User: The target is a DUF3846 domain-containing protein from Paludisphaera.

Target sequence: MGKKSIKRIVVLIVPVGGEPYPAEIKDGCDGWQEAIGSRSFDMVGVGPGVFIVCADDYHGLDDRPNGCGLYGPYFFVKVDANGHSRSLTEAQLEKCRRYWEARRHVAPPTPAEIDGSGKVFSFSLGSPEHDAYVRARRREAEDRRRFWESL

Starting nanobody, numbered sequentially along the chain: QVQLQESGGGLVQAGGSLRLSCAASGTTFSQNVAGWYRQAPGKERELVAGIILSFVTKYADSVKGRFTISRDNAKNTVYLQMNSLKPEDTAVYYCAVSEDGGSFLIGNFAYWGQGTQVTVSS

Predicted structure:
């Protein structure tokens, strides 16, 4: 027996070429597909318990930059400690709007820089190149945490 | 102090199955991006499968329909079920996890396991 009721959650929608606005959407794949126009999803962590949900750049979307380093429409959502999506609080909505304001002109990676299945590495585990990659990823994570806290 | 330990590799005949496990310690990664990469001799390391939360998954075209990624948050473990194995699947398989909520688009894998060998004989 599947669930008959559809929970609705408050998210912050970022349309292509427009300003973010809060909206109530159905929780789950149908509501997410309605919000971003694709059933092929990716998610970007932007702060503790806060993610952007976006379309996979290689499926069914024009290459339309939309700030925050992303293509196409996307939305911010809360994810609880158990991995379930939840409504953003008023404070989180405001923080997500500030996040967008600060990053609205950040260009996404070009299609050549994006592996449709993820990153492909030409360097070996344990090589200086791999070690540099790992250090950069950890520094970026620290920078993201500081940035989120500053908003 | 995140540590990743892969297990479940081995030698198997073509058409067979294996299940890889990646146990994480030093963090709760229910919100992190987890993935499996593989590297065959003389080849680049490639993403095989990835998972965000419990249901946002991605697969390399070469493994779609044969491999399934899943996670068990209670055990802090990510799995790769590999069915209908082919000699081309022979590689060292690595588990990778993002530092925090990363994405497949950006690729924020800060933690890597040491790898487990999978060998598929014809």
């Amino acid at each position: 027996m599947g669930k008959k009721s559809i929970k609705r959650i408050v998210v912050l929608i970022v349309p292509v070429g427009g300003e973010p606005y809060p909206a109530e959407i159905k929780d789950g794949c149908d509501g997410w597909q309605e919000a971003i126009g694709s059933r092929s999803f990716d998610m970007v962590g932007v702060g503790p318990g806060v993610f952007i949900v976006c379309a996979d750049d290689y499926h069914g979307l024009d290459d339309r930059p939309n700030g925050c380093g992303l293509y196409g429409p996307y939305f911010f959502v809360k994810v609880d400690a158990n991995g379930h999506s939840r409504s953003l609080t008023e404070a989180q909505l405001e923080k997500c709007r500030r996040y967008w304001e600060a990053r609205r002109h950040v260009a996404p990676p070009t299609p050549a820089e994006i592996d449709g299945s993820g990153k492909v590495f030409s360097f070996s585990l344990g090589s200086p190149e791999h070690d540099a990659y790992v250090r950069a990823r950890r520094r970026e994570a620290e920078d993201r945490r500081r940035f989120w806290e500053s908003l | 102090q995140v540590q990743l330990q892969e297990s479940g590799g081995g030698l198997v005949q073509a058409g067979g199955s294996l299940r890889l496990s990646c146990a994480a310690s030093g963090t709760t990664f229910s919100q992190n991006v987890a993935g499996w990469y593989r590297q065959a001799p003389g080849k680049e390391r490639e993403l095989v499968a990835g998972i965000i939360l419990s249901f946002v998954t991605k697969y390399a075209d070469s493994v779609k329909g044969r491999f399934t990624i899943s996670r068990d948050n209670a055990k802090n473990t990510v799995y790769l079920q590999m069915n209908s194995l082919k000699p081309e699947d022979t590689a060292v398989y690595y588990c990778a996890v993002s530092e925090d909520g990363g994405s497949f688009l950006i690729g924020n894998f800060a933690y890597w396991g040491q790898g487990t060998q999978v060998t598929v004989s014809s």

Model: All structures here are computed, and each effect on binding is a judgment from a predicted interface, not a measurement.

User: What does K58R do in CDR2?

Model: It ranks about level with the start and is not kept. Arginine preserves the salt bridge to target Asp56 but loses lysine's hydrogen bond to the backbone of target Phe41. Either positive side chain seems to serve.

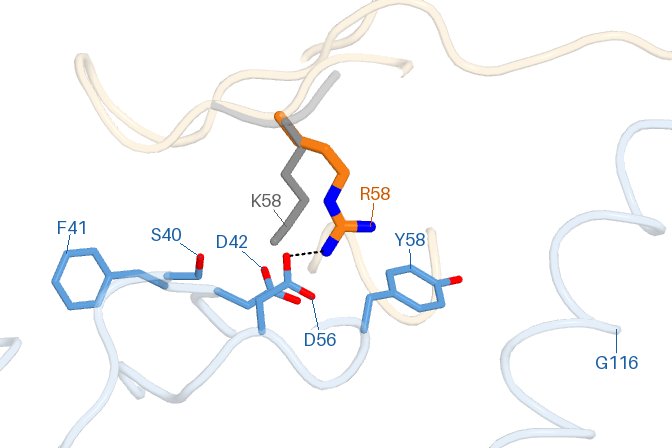
K58R near target Phe41 and Asp56, with the old side chain gray, the new one orange and target residues blue. Each close-up shows one of several predicted models, with close polar atoms joined by dashes; the text counts only contacts that most of the models share.

User: How about E99Q/G101N/L105D in CDR3?

Model: That ranks far worse, and the prediction finds no reliable placement for the binder. Originally, Glu99 pairs with target Arg145, Gly101 grazes target Gly45 and Phe51, and Leu105 rests against target Asp42 and Ile114. Removing a salt bridge and placing an acid beside Asp42 could both hurt, but this trial cannot separate the edits.

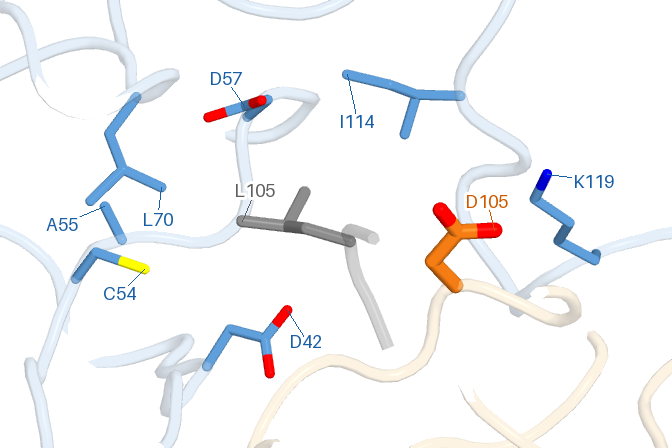
L105D laid onto the earlier pose, near target Asp42 and Ile114.

User: And S30A in CDR1?

Model: The prediction is essentially unchanged, so the start remains the working design. Serine's hydrogen bond to the backbone of target Ala81 gives way to alanine touching target Asn82, suggesting that the hydroxyl is dispensable.

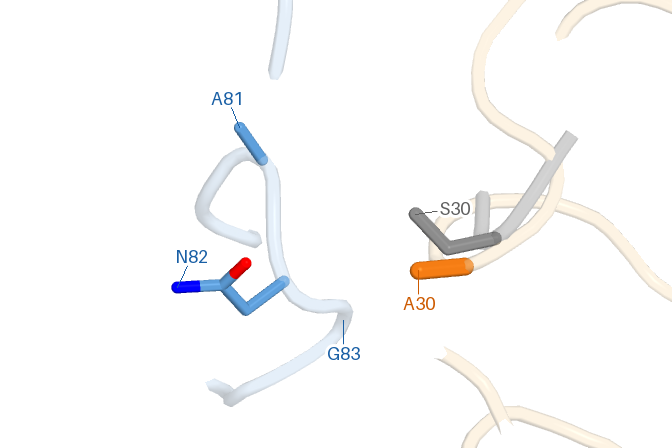
S30A beside target Ala81, Asn82 and Gly83.

User: What happens with S103P in CDR3?

Model: It comes out ahead in the prediction and becomes the working design. Ser103 touches target Val44, while proline reaches both Val44 and Leu70. Its nonpolar ring probably suits this hydrophobic patch and may stiffen the loop. The pose also shifts, with binder Ile52 replacing Val56 against target Phe41, so the benefit may not be purely local.

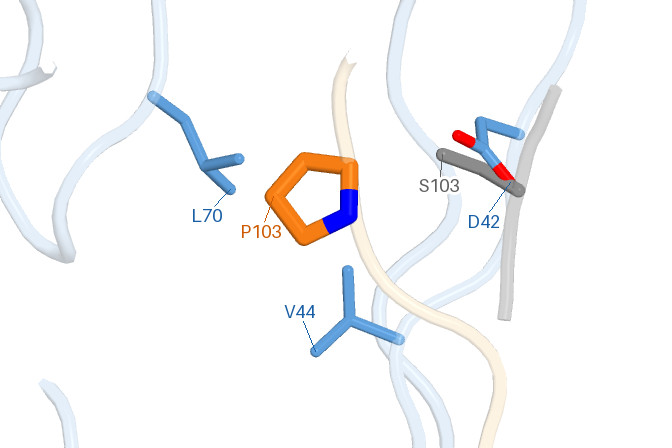
S103P near target Val44 and Leu70, with the old binder laid onto the new pose.

User: What about F55L/T57P/G102R, across CDR2 and CDR3?

Model: The set is inferior by the score. Phe55 covers target Gly28, Cys29, Trp32 and Phe41, whereas leucine retains only Gly28 and Trp32. Pro57 loses threonine's contact with Phe41. Arg102 reaches target Asp42, Val44, Leu70 and others, but forfeits glycine's backbone hydrogen bond with target Met43. Its wider reach does not rescue the combination.

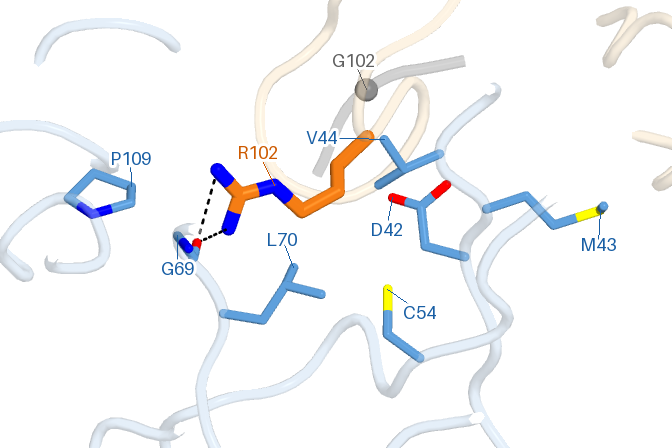
G102R among target Asp42, Met43, Val44 and Leu70.

User: How does A110E fare, near the end of CDR3?

Model: It ranks worse than the working design. The backbone of Ala110 hydrogen bonds to target Arg138. Glutamate lies against that arginine without forming a salt bridge, and the backbone bond disappears, which may be the cost.

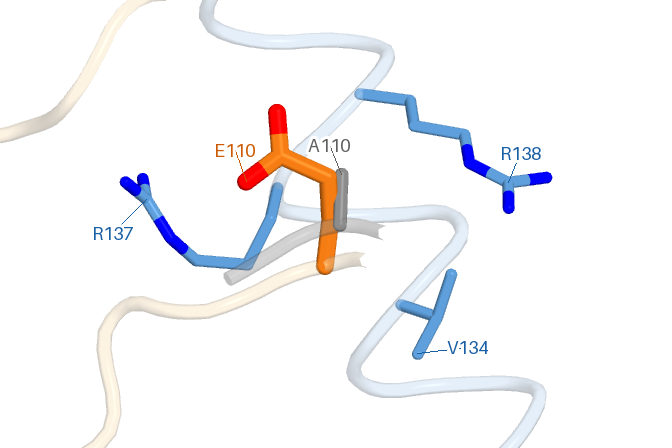
A110E near target Val134, Arg137 and Arg138.

User: And S54K in CDR2?

Model: This edit is expected to reduce affinity. Neither serine nor lysine holds a lasting contact with the target. Elsewhere, binder Asp100 gains a salt bridge to target Arg144 and framework Glu44 leaves target Phe121, but the contacts offer no clear explanation.

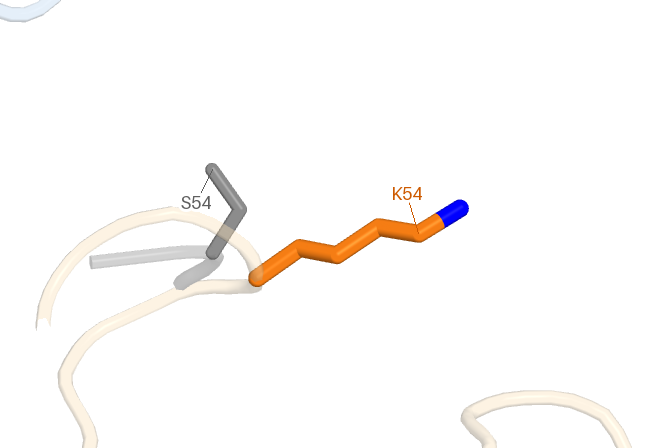
S54K, with no target residue close enough to draw.

User: What does I106E do in CDR3?

Model: It falls far behind in the prediction, although neither side chain consistently touches the target. Framework contacts with target Phe121 and His130 are lost, as is binder Ile52's with target Phe41. Isoleucine may support the loop's shape, and glutamate may be repelled by nearby target Asp42 and Asp56.

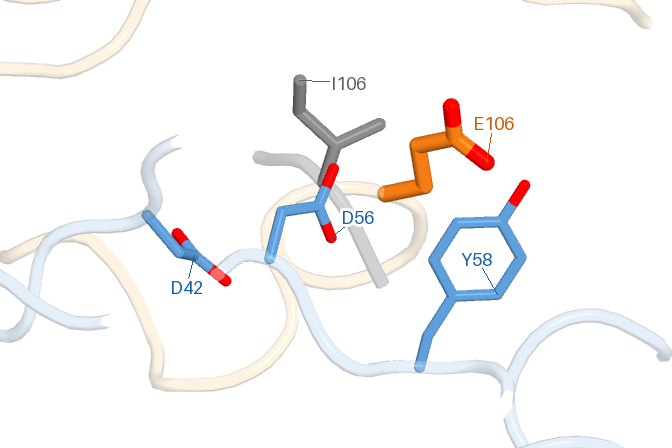
I106E near target Asp42, Asp56 and Tyr58.

User: How about L53D/F55L/I106F?

Model: Together they rank far worse. In CDR2, Leu53 sits against target Trp32, Met43 and Val79; aspartate abandons these for hydrogen bonds to target Ser85. Leu55 only brushes target Gly28 and Cys29, and Phe106 just reaches target Phe121. Lost hydrophobic packing is a plausible cause, though disturbing position 106 could also contribute.

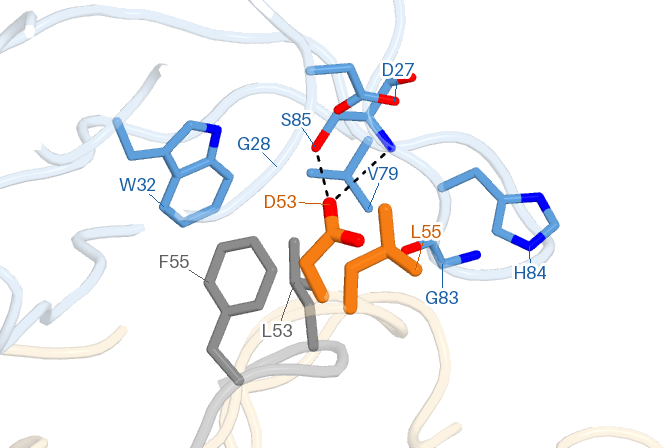
L53D and F55L near target Gly28, Trp32, Val79 and Ser85.

User: What happens with F55W?

Model: Tryptophan is inferior by the score. It meets the same target residues as phenylalanine: Gly28, Cys29, Trp32 and Phe41. However, binder Ile52 loses Phe41, and binder Phe104 loses target Tyr71 and Pro109. The larger ring may nudge other parts of the binder out of place.

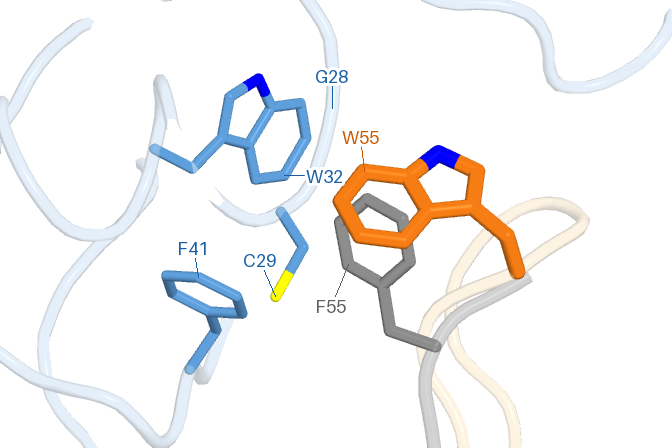
F55W against target Gly28, Cys29, Trp32 and Phe41.

User: And A110I?

Model: It comes out behind in the prediction. Isoleucine lies along the target helix at Val134, Arg137 and Arg138, but the backbone hydrogen bond to Arg138 goes, as with A110E alone. That bond seems to matter more than added side-chain contact.

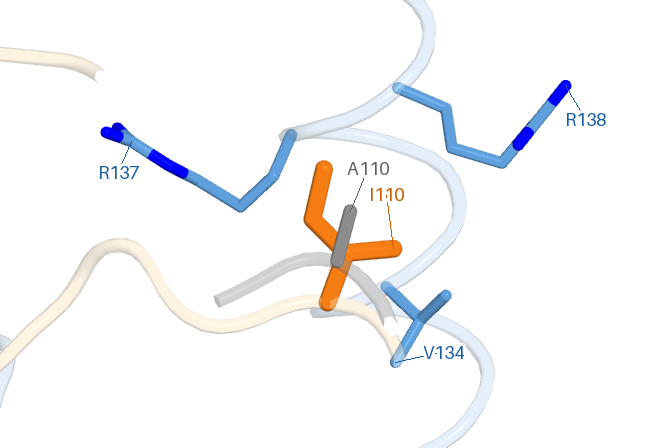
A110I beside target Val134, Arg137 and Arg138.

User: What about Q31Y/L105P/A110S?

Model: This combination ranks worse. In CDR1, Gln31 touches target Phe51 and hydrogen bonds to the backbone of target Val79 and Asp80, while tyrosine makes no lasting contact. Pro105 loses leucine's light touch on target Asp42 and Asp56. Ser110 keeps the bond to target Arg138, but binder Phe109 loses its backbone bond to target Tyr133. No single edit can be blamed.

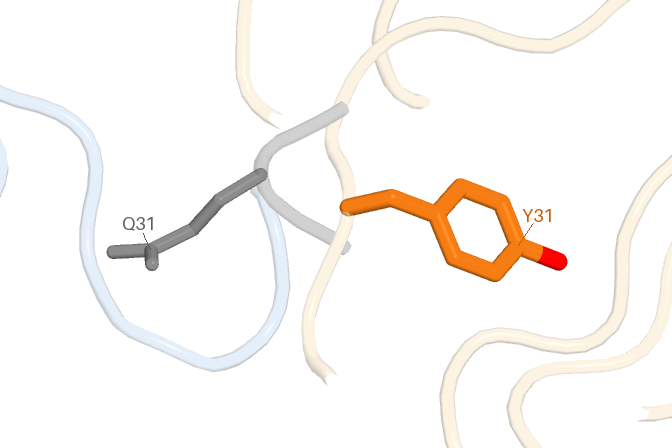
Q31Y, with the old binder laid onto the new pose and no target residue close enough to draw.

User: How does D100M/F104N/F109K fare in CDR3?

Model: It is far inferior by the score, with no dependable pose. In the working design, Asp100 forms a salt bridge with target Arg145, Phe104 nestles among target Tyr58, Tyr71, Pro109 and Ile114, and Phe109's backbone bonds to target Tyr133. Removing a paired charge and two aromatic rings probably strips away too much support, though their shares are unknown.

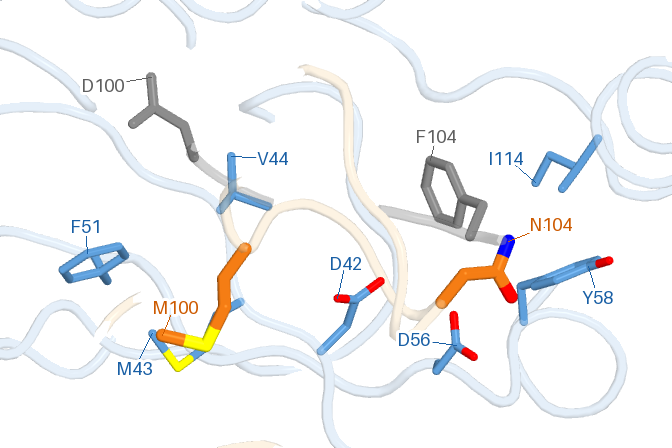
F104N and D100M laid onto the earlier pose, near target Val44, Phe51, Tyr58 and Ile114.

User: And Q31L/N108S/A110E?

Model: It ranks better and becomes the working design. Leu31 gives up glutamine's contacts, and Ser108, like asparagine, only skims target Tyr133 and Arg137. Glu110 lies against target Arg138 and this time keeps the backbone hydrogen bond. That may be why glutamate is tolerated here despite ranking worse alone, but the contacts do not explain the gain, and no edit can take individual credit.

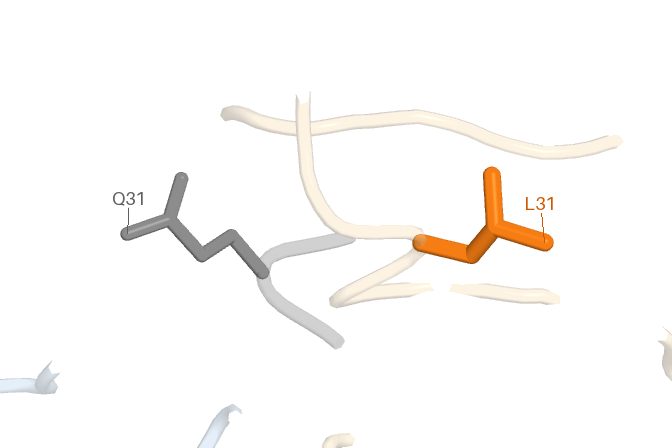
Q31L, with the old binder laid onto the new pose and no target residue close enough to draw.

User: What does D100E/L105R/I106E do?

Model: It is expected to reduce affinity sharply. Glu100 pairs with target Arg144 instead of Arg145. Arg105 trades leucine's backbone bond to target Asp56 for salt bridges with Asp42 and Asp56, and Glu106 grazes target Phe121. The pose shifts, and framework Tyr37, Glu44 and Arg45 lose contacts at target Phe121 and Ser122. I106E is a suspect, given its earlier result alone.

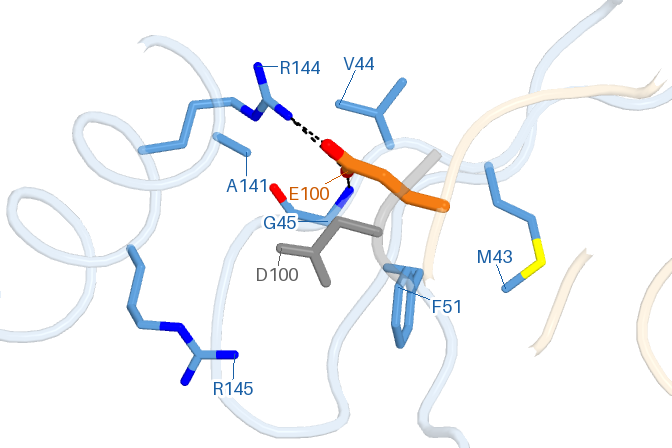
D100E near target Gly45, Arg144 and Arg145.

User: What about L105R by itself?

Model: It ranks worse than the working design. Arginine finds a salt bridge with target Glu140, but the backbone bond to target Asp56 goes. Binder Asp100 also loses its salt bridge to target Arg145, and binder Phe104 its backbone bond to target Asp42. The new pairing seems to pull CDR3 out of position.

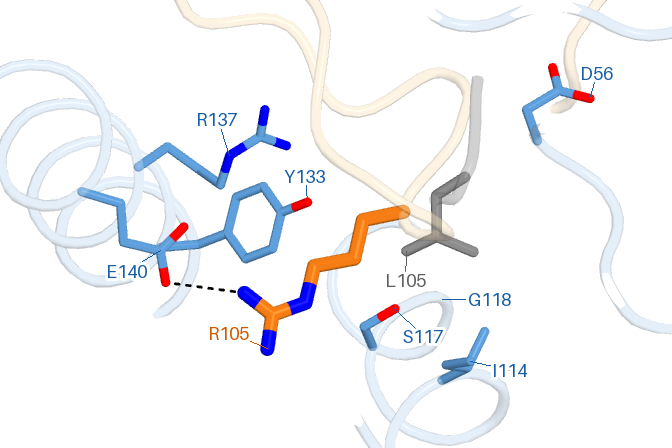
L105R near target Asp56, Arg137 and Glu140.

User: Which design is best overall?

Model: The one carrying Q31L/S103P/N108S/A110E, which ranks far better than the start and has a confidently predicted interface.

Final sequence: QVQLQESGGGLVQAGGSLRLSCAASGTTFSLNVAGWYRQAPGKERELVAGIILSFVTKYADSVKGRFTISRDNAKNTVYLQMNSLKPEDTAVYYCAVSEDGGPFLIGSFEYWGQGTQVTVSS

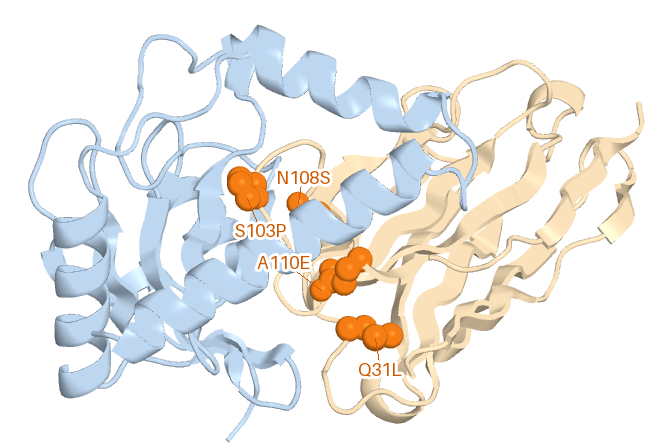
The final complex, with the target pale blue, the binder pale orange and side chains changed from the start as orange spheres.

User: What does this target want from a binder?

Model: The predictions favor a CDR3 whose backbone bonds to target Asp42, Met43, Gly45, Asp56 and Arg138. Proline at binder position 103, the one edit that helps alone, covers target Val44 and Leu70. The best design also keeps acidic Glu99 and Asp100 facing target Arg145, a small Gly102, and aromatic Phe104 by target Tyr58 and Tyr71, though these are changed only in groups.

In CDR2, they favor hydrophobic Ile52, Leu53 and Phe55 over target Trp32, Phe41 and Met43, with phenylalanine preferred to tryptophan at 55. Framework Tyr37, Arg45, Tyr94 and Trp112, never edited, hold the target patch around Phe121 and Leu125. Binder positions 30 and 58 tolerate conservative changes.

They disfavor lysine at binder position 54, arginine at 105, glutamate at 106, and edits at 110 that cost the backbone bond to target Arg138. An added salt bridge or wider contact tends not to pay when existing backbone bonds are lost.